A binder at this site faces a mixed chemical problem: the surface is rich in lysine and arginine, whose flexible, charged side chains are readily solvated, yet among them lie methionine, phenylalanine and leucine. The target is UDP-4-amino-4,6-dideoxy-N-acetyl-beta-L-altrosamine N-acetyltransferase, and the design is a 69-residue minibinder. All structures and outcomes here are computational predictions, assessed at the binding interface, rather than measurements.

Target sequence: MKAGLTSVEFAPLTEQGPDVIERIRTLRNEPEVRKYMYSDHVISPEEHANWIGSLPTNKRMRVWAVMYHGAVEGLVSLSAIDQKQKSAEWAFYLSPEMQGKGVGGVVEFKLLDLAFGELGLEKLNCEVLATNPKVIEMHQKFGFALEGVRRANVIKDGQRIDVALLGILPHEWQDKRPRFARLYAAE

Starting binder: DEEFDFDPELKLSDEILDALFDAWQLKQDKDGNYLVIDPDGKTYKFDTEQEAANFDVKNILKAIAALAQ

Predicted complex (target, then binder):
């Protein structure tokens, strides 16, 4: 079935119980998820618990579980939140089982609205490994501009990988938003 | 970070997508009814915004799927 605005919800991770928190750790550790992360490191329960415990007092980071029809299927975050510059970095990942359902697009829609609306940010950035050109294209469909490439910035499996740098301004989102709002209003 | 996934609409250019969406119109009349107008000018009337949105997008997605093949 196709994802829409009501089938996808952001649940603040700091408000979730242990089952949700553990599900997030196992999702993050999935080989298909780790493949496109900066690090292949498998997150231990202790590392995860320490990270979760740090979130309530971290003014530079906000993290939500991505819920699809009430089930935990991913994570979305804002990091490097700078209240003076009104900017942040965003990132997300989804369960491999969400492929083909359109959940990623709804997540991006909701995150852009949250960032530029509720949170009043004026710039949103993200970084994408060059080994994932489809995600770069997806972000550009939402109004992100390619701002540069950090050449050979990451080592994975003995190879140095470029990192694409993307950014978006509120008016660029407003230009794209009507088509996506219309698309995701359907259920 | 990056994980995703694509929909058939990602295969089509923005120009084609805009044309497909623009060929359909979603309006509200003075009596509060929700109208969908198809590319031939035929009007479909709905009591709720959700019913109209579902009909509108269902038809647009059919067109996208046909072109993305």
């Amino acid at each position: 079935m196709k994802a829409g605005l009501t089938s996808v919800e952001f649940a603040p991770l700091t408000e979730q119980g242990p089952d949700v928190i553990e599900r997030i750790r196992t999702l993050r550790n999935e080989p298909e998820v780790r493949k496109y992360m900066y690090s292949d490191h498998v997150i231990s329960p202790e590392e995860h618990a320490n990270w979760i415990g740090s979130l309530p007092t971290n003014k530079r980071m906000r993290v939500w579980a991505v819920m699809y029809h009430g089930a935990v299927e991913g994570l979305v975050s804002l990091s490097a939140i700078d209240q003076k510059q009104k900017s942040a970095e965003w990132a997300f990942y989804l369960s491999p089982e969400m492929q083909g359902k359109g959940v990623g697009g709804v997540v991006e829609f909701k995150l852009l609205d949250l960032a530029f609306g509720e949170l009043g940010l004026e710039k949103l950035n993200c970084e994408v490994l060059a080994t994932n050109p489809k995600v770069i294209e997806m972000h550009q469909k939402f109004g992100f501009a390619l701002e540069g490439v950090r050449r050979a910035n990451v080592i994975k499996d003995g190879q140095r990988i470029d990192v694409a740098l993307l950014g978006i301004l509120p008016h660029e989102w407003q230009d794209k938003r009507p088509r996506f709002a219309r698309l995701y209003a359907a259920e | 970070d990056e994980e995703f996934d694509f929909d058939p609409e990602l295969k089509l250019s923005d120009e084609i997508l805009d044309a497909l969406f623009d060929a359909w119109q979603l309006k509200q009349d003075k009596d509060g009814n929700y109208l969908v107008i198809d590319p031939d000018g035929k009007t479909y009337k709905f009591d709720t915004e959700q019913e109209a949105a579902n009909f509108d997008v269902k038809n647009i997605l059919k067109a996208i799927a046909a072109l993305a093949q």

Each variant is made from, and compared with, the baseline, meaning the best design so far. Substitutions are always in the binder.

## Variant 1

With serine 13 to tyrosine and aspartate 18 to arginine, the binder is predicted to grip the target far worse. Loop residue Ser13 only grazes target Lys141, whereas Asp18 in helix 2 forms a salt bridge with target Arg179. The variant cannot be placed reliably. Repulsion between the two arginines is a plausible cause, although the tyrosine may contribute.

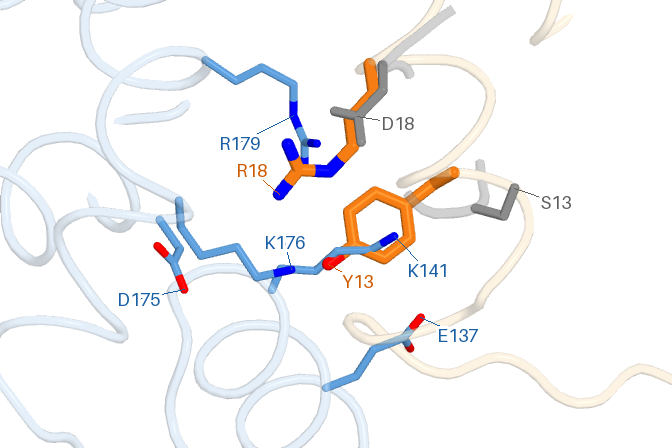
Aspartate 18 to arginine and serine 13 to tyrosine are overlaid on the earlier pose, with old side chains gray, new ones orange, and target residues, including Lys141 and Arg179, blue. Throughout, dashed lines are the polar contacts of just the one model drawn; the text follows the consensus of the predictions, so the two can differ.

## Variant 2

The verdict on glutamate 3 to leucine and leucine 17 to tyrosine is reduced predicted binding. Glu3, in the N-terminal loop, has no stable partner, while Leu17 in helix 2 rests against target Arg179. The new binding mode is uncertain. A bulky ring may fit poorly against the arginine, but neither substitution is tested alone.

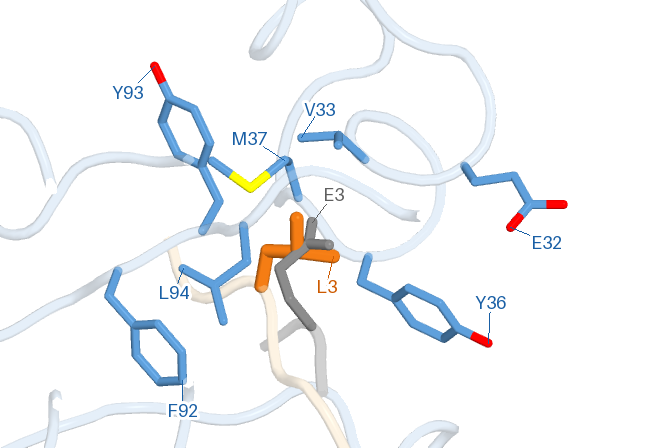
Glutamate 3 to leucine is shown with target Tyr36, Phe92 and Leu94.

## Variant 3

The change is aspartate 1 to glutamate and aspartate 7 to glutamate, and the modelled hold on the target is tighter. Terminal Asp1 brushes target Tyr36, and Asp7 in helix 1 brushes target Tyr184. Both replacements keep the charge and add a methylene, but neither makes a lasting contact, so the contacts leave the gain unexplained. This variant becomes the baseline.

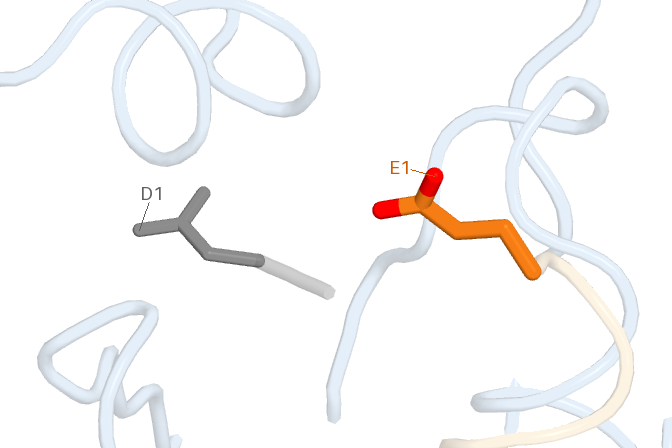
Aspartate 1 to glutamate is shown with the old binder overlaid on the new pose and no target residue near enough to draw.

## Variant 4

As far as predicted binding goes, combining glutamate 7 to aspartate, glutamate 9 to leucine and phenylalanine 21 to leucine is beneficial. The restored Asp7 forms a salt bridge with target Lys134. Position 9, also in helix 1, still only skims target Lys141 and Leu183. In helix 2, Leu21 keeps the packing against target Arg179 and Arg182 and the backbone hydrogen bond to Arg182, but loses Leu183.

Elsewhere, binder Asp14 and Gln50 gain packing against target Arg179 and Glu187, respectively, while binder Leu61 draws back from Leu183. The new salt bridge may help outweigh the losses. All three substitutions carry forward.

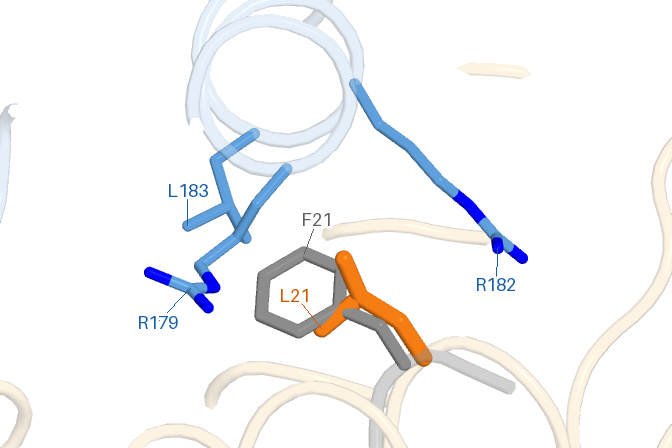
Phenylalanine 21 to leucine is shown with target Arg179, Arg182 and Leu183.

## Variant 5

With glutamate 3 to tryptophan, aspartate 14 to glutamate and aspartate 22 to alanine, the binder is expected to grip far worse. Unlike Glu3, Trp3 finds a partner in target Leu94. In helix 2, Asp14 bridges target Lys141, Lys176 and Arg179, but Glu14 keeps only the last two; position 22 stays marginal to target Arg182. The binder shifts and loses the Asp7 salt bridge, suggesting that the new packing does not repay the disrupted charge pairs.

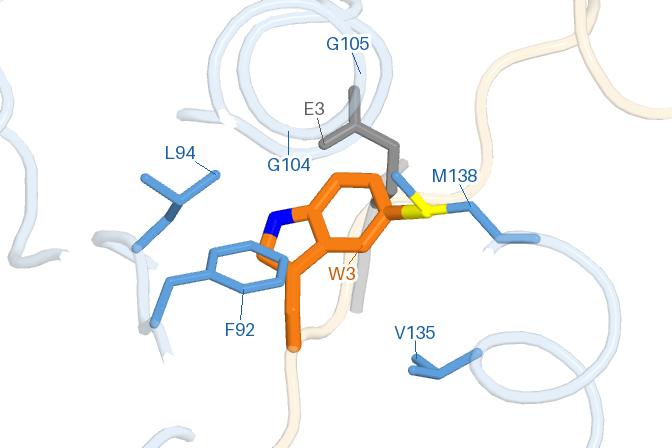
Glutamate 3 to tryptophan is shown with target Phe92, Leu94 and Met138, the old binder overlaid on the new pose.

## Variant 6

The verdict on leucine 17 to isoleucine and alanine 23 to glycine is greatly reduced predicted binding. Leu17 lies against target Arg179, Ala23 has no persistent target contact, and the variant has no dependable pose. Glycine and beta-branched isoleucine both favor helices less than the residues they replace, so helix 2 may be destabilized.

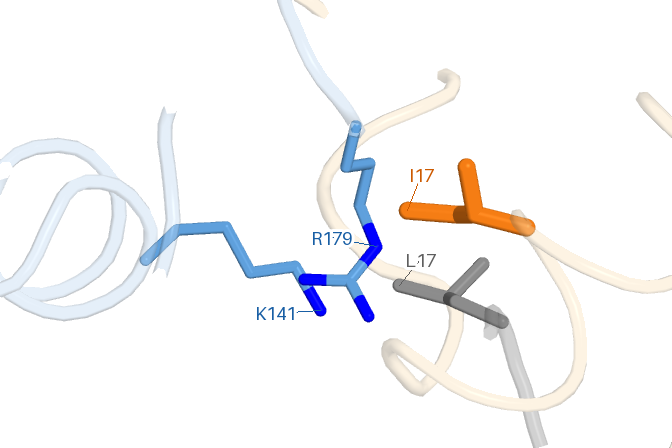
Leucine 17 to isoleucine is shown with target Lys141 and Arg179.

## Variant 7

The change is glutamate 2 to aspartate and valine 57 to leucine, and the computed hold is much looser. Loop residue Glu2 has no regular partner, whereas Val57 in helix 3 sits against target Leu183 and Ala186. The variant's placement is unresolved. Leucine may be too long for the space that valine fills.

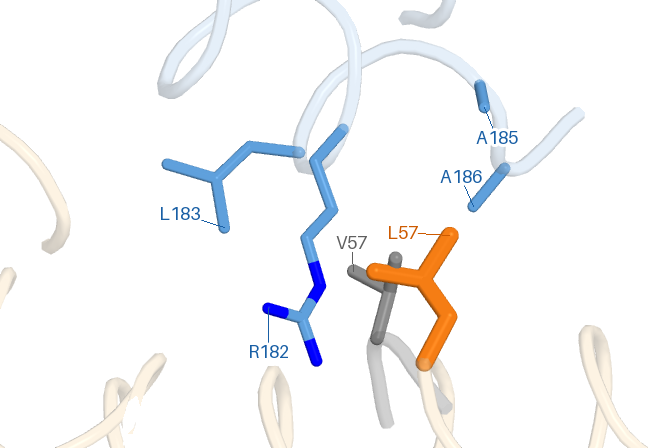
Valine 57 to leucine is shown with target Leu183 and Ala186.

## Variant 8

For predicted binding, combining serine 13 to glutamate, asparagine 54 to tryptophan and valine 57 to lysine is strongly detrimental. Ser13 is peripheral, but Asn54 in helix 3 hydrogen-bonds to the backbone of target Glu187. No trustworthy pose emerges. Replacing that small amide with an indole, and putting a charge in Val57's nonpolar contact, could each dislodge the helix.

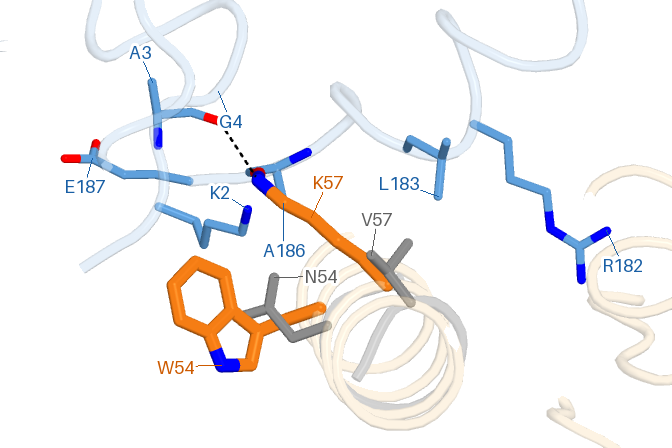
Valine 57 to lysine and asparagine 54 to tryptophan are shown with target Leu183, Ala186 and Glu187.

## Variant 9

With glutamate 1 to methionine, leucine 10 to lysine and leucine 21 to aspartate, the predicted grip is far worse. Glu1 has no settled contact, Leu10 in helix 1 leans on target Glu137 in this baseline, and Leu21 covers target Arg179 and Arg182. The new contacts cannot be assigned with confidence. Exchanging both leucines for charged residues probably sacrifices packing, even with opposite charges nearby.

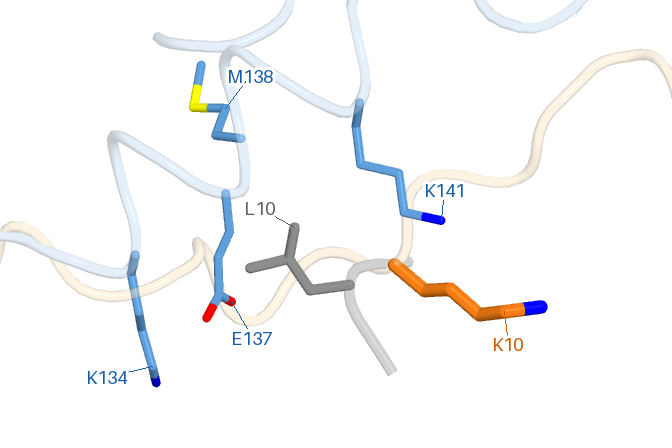
Leucine 10 to lysine is overlaid on the earlier pose, with target Lys134, Glu137, Met138 and Lys141.

## Variant 10

The verdict on phenylalanine 6 to leucine, leucine 10 to glycine and leucine 61 to glutamine is sharply reduced predicted binding. Phe6 in helix 1 nestles among target Gly105, Met138, Phe142 and Phe180; Leu6 instead meets target Gln99 and Lys134. Gly10 retains only glancing contacts. In helix 3, Gln61 turns a faint contact with target Leu183 into a hydrogen bond to its backbone, but the binder moves and the Asp7 salt bridge breaks. Lost hydrophobic anchoring of helix 1 is a likely explanation.

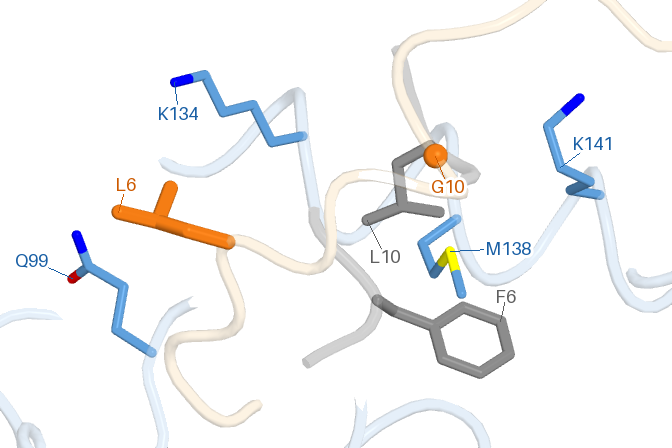
Phenylalanine 6 to leucine and leucine 10 to glycine are shown with target Gln99, Lys134, Met138 and Lys141, the old binder overlaid on the new pose.

## Variant 11

The change is glutamate 1 to aspartate, glutamine 50 to glutamate and valine 57 to leucine, and the modelled hold is much looser. Glu1 has no contact to lose, but Gln50 in helix 3 hydrogen-bonds to the backbone of target Ala185, and charged glutamate lacks its side-chain donor. The pose is again uncertain, as in variant 7, which adds to the suspicion about Leu57 without isolating it.

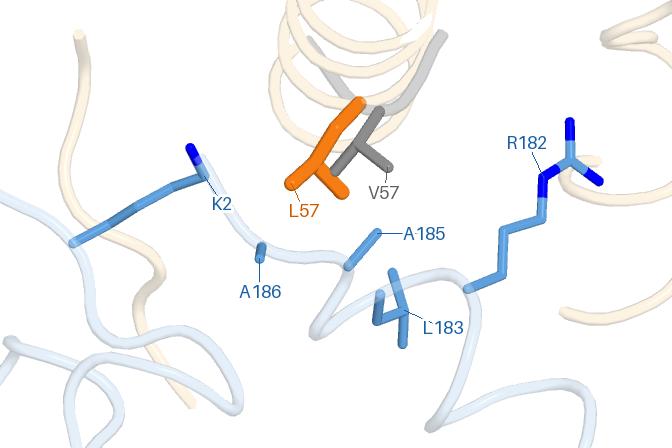
Valine 57 to leucine is shown with target Lys2, Leu183 and Ala186.

## Variant 12

As far as computed binding goes, combining glutamate 2 to aspartate, glutamine 50 to histidine and leucine 61 to alanine is highly detrimental. Position 2 remains unengaged. His50 keeps the packing against target Glu187 but loses the hydrogen bond to Ala185, and Ala61 no longer reaches target Leu183. The binder repositions, separating Phe6 from target Met138 and Phe142, and Asp7 from target Lys134. Changes in helix 3 may thus disturb helix 1.

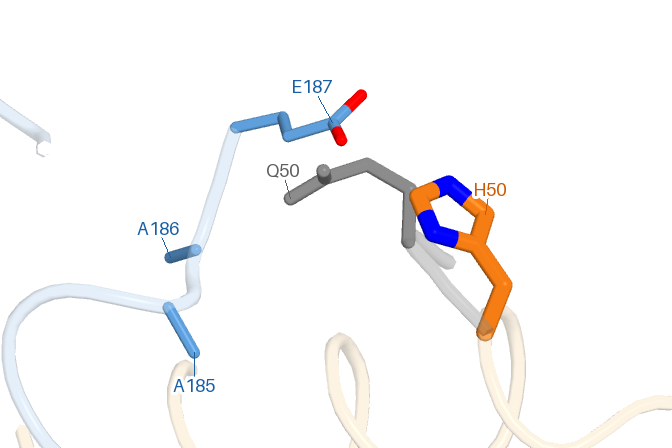
Glutamine 50 to histidine is shown with target Ala185, Ala186 and Glu187.

## Variant 13

With phenylalanine 4 to threonine, leucine 10 to arginine and asparagine 54 to proline, the binder is predicted to grip far worse. In the baseline, loop residue Phe4 only grazes target Gly100, while Leu10 and Asn54 engage target Glu137 and Glu187, respectively. The variant has no reliable placement. Arg10 may be repelled by nearby target lysines, and proline removes the amide side chain and may distort helix 3.

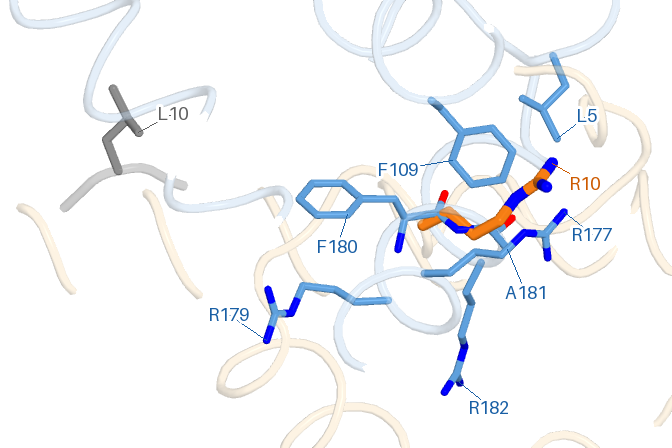
Leucine 10 to arginine is overlaid on the earlier pose, with target Arg177, Arg179, Phe180 and Arg182.

## Variant 14

The verdict on isoleucine 16 to threonine, leucine 17 to isoleucine and aspartate 56 to glutamate is improved predicted binding. Position 16 in helix 2 stays off the interface, Ile17 keeps the packing against target Arg179, and Glu56 in helix 3 preserves the salt bridge with target Arg182. The gains appear elsewhere: binder Phe6 meets target Lys141, and both Leu9 and Leu21 settle against target Leu183, suggesting a subtle adjustment of fit.

Ile17 is tolerated here, so the loss in variant 6 more likely reflects Gly23 or that particular pairing. All three substitutions enter the baseline.

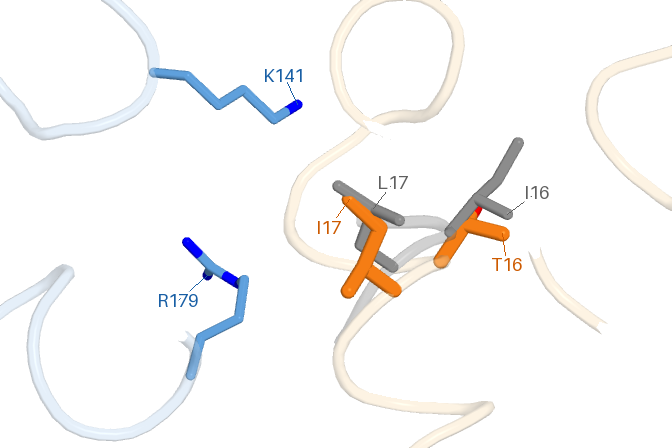
Leucine 17 to isoleucine and isoleucine 16 to threonine are shown with target Lys141 and Arg179.

## Variant 15

The change is glutamate 1 to aspartate, leucine 9 to glutamate and leucine 21 to phenylalanine, and the expected hold is much looser. Asp1 loses a faint contact with target Met1. Glu9 keeps the backbone hydrogen bond to target Lys141 but gives up packing against Leu183, while Phe21 has the same partners as Leu21. Although binder Leu61 gains target Leu183, Phe4 leaves target Lys2 and Gly102, and the Asp7 salt bridge disappears. Together with variant 4, this supports the leucine pair without separating their effects.

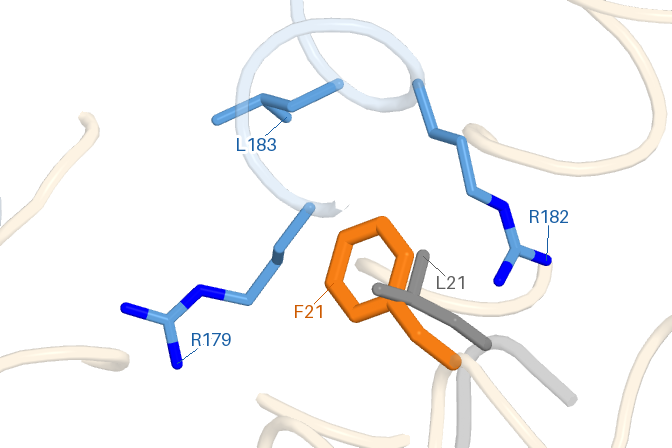
Leucine 21 to phenylalanine is shown with target Arg179, Arg182 and Leu183.

## Variant 16

For modelled binding, combining glutamate 3 to asparagine, phenylalanine 6 to lysine and isoleucine 17 to leucine is detrimental. Position 3 stays marginal, and position 17 still meets target Arg179. Lys6 retains none of the ring's contacts with target Met138, Lys141, Phe142 and Phe180, consistent with the cost of burying a charge. The binder shifts and loses the Asp7 salt bridge, while Phe4 moves onto target Val135 and Met138, perhaps cushioning the loss.

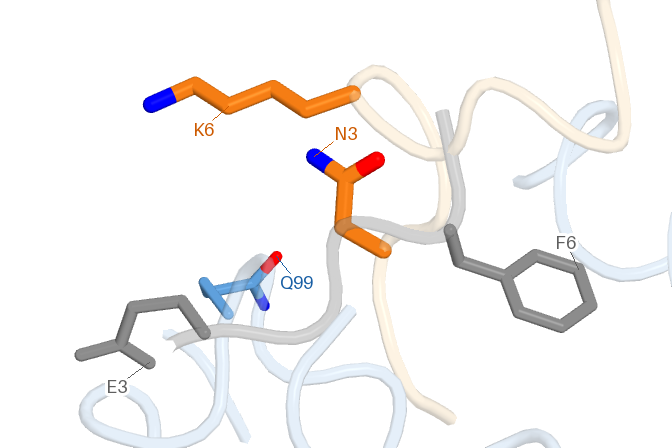
Phenylalanine 6 to lysine and glutamate 3 to asparagine are shown with target Gln99, the old binder overlaid on the new pose.

## Variant 17

With leucine 9 to methionine, glutamine 50 to arginine and asparagine 54 to histidine, the computed grip is far worse. Met9 adds packing against target Phe180 but loses its backbone hydrogen bond to Lys141. Arg50 merely brushes target Ala186, and His54 rests against it, so the hydrogen bonds to the backbone of target Ala185 and Glu187 are gone. Extra packing, including binder Leu10 against target Met138 and Lys141, apparently cannot replace these directional bonds.

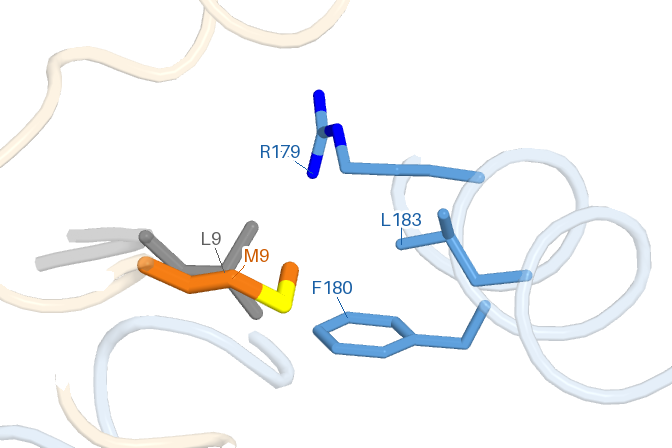
Leucine 9 to methionine is shown with target Arg179, Phe180 and Leu183.

## The resulting design

Variant 14 is the best overall, with far better predicted binding than the starting design. It differs from the start by carrying Glu1, Leu9, Thr16, Ile17, Leu21 and Glu56.

Final binder: EEEFDFDPLLKLSDETIDALLDAWQLKQDKDGNYLVIDPDGKTYKFDTEQEAANFEVKNILKAIAALAQ

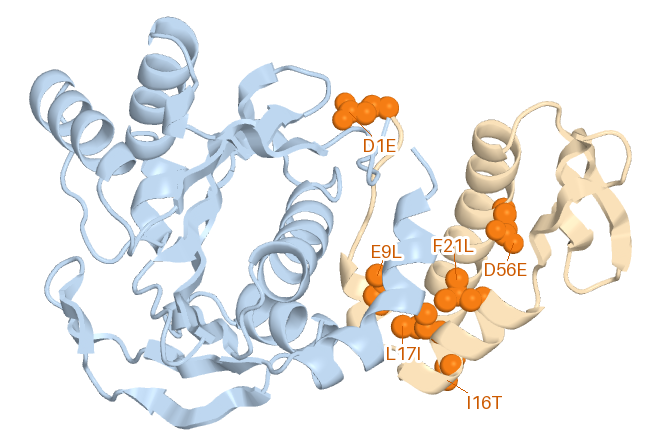
The final complex is shown with the target pale blue, the binder pale orange, and side chains that differ from the start as orange spheres.

The predictions favor acidic residues facing the target's basic side chains: binder Asp7 with Lys134, Asp14 with Lys141, Lys176 and Arg179, Asp18 with Arg179, and Glu56 with Arg182. The binder backbone adds hydrogen bonds at positions 9 and 12 to target Lys141, at 21 and 24 to Arg182, and at 4 to Gly100.

Among these polar contacts, the predictions favor an aromatic ring at binder position 6, against target Met138, Phe142 and Phe180. Aliphatic side chains suit positions 9, 10, 17 and 21, covering target Leu183 and lying along Glu137, Arg179 and Arg182. Helix 3 fares best with a compact valine at 57 and amides at 50 and 54 that hydrogen-bond to the target's C-terminal backbone.

Because every variant combines substitutions, these individual preferences remain inferences. With that limit, the predictions argue against charges at the nonpolar positions, a positive residue at 18, longer side chains at 14 or 57, replacement of the two amides, and glycine or proline within the helices.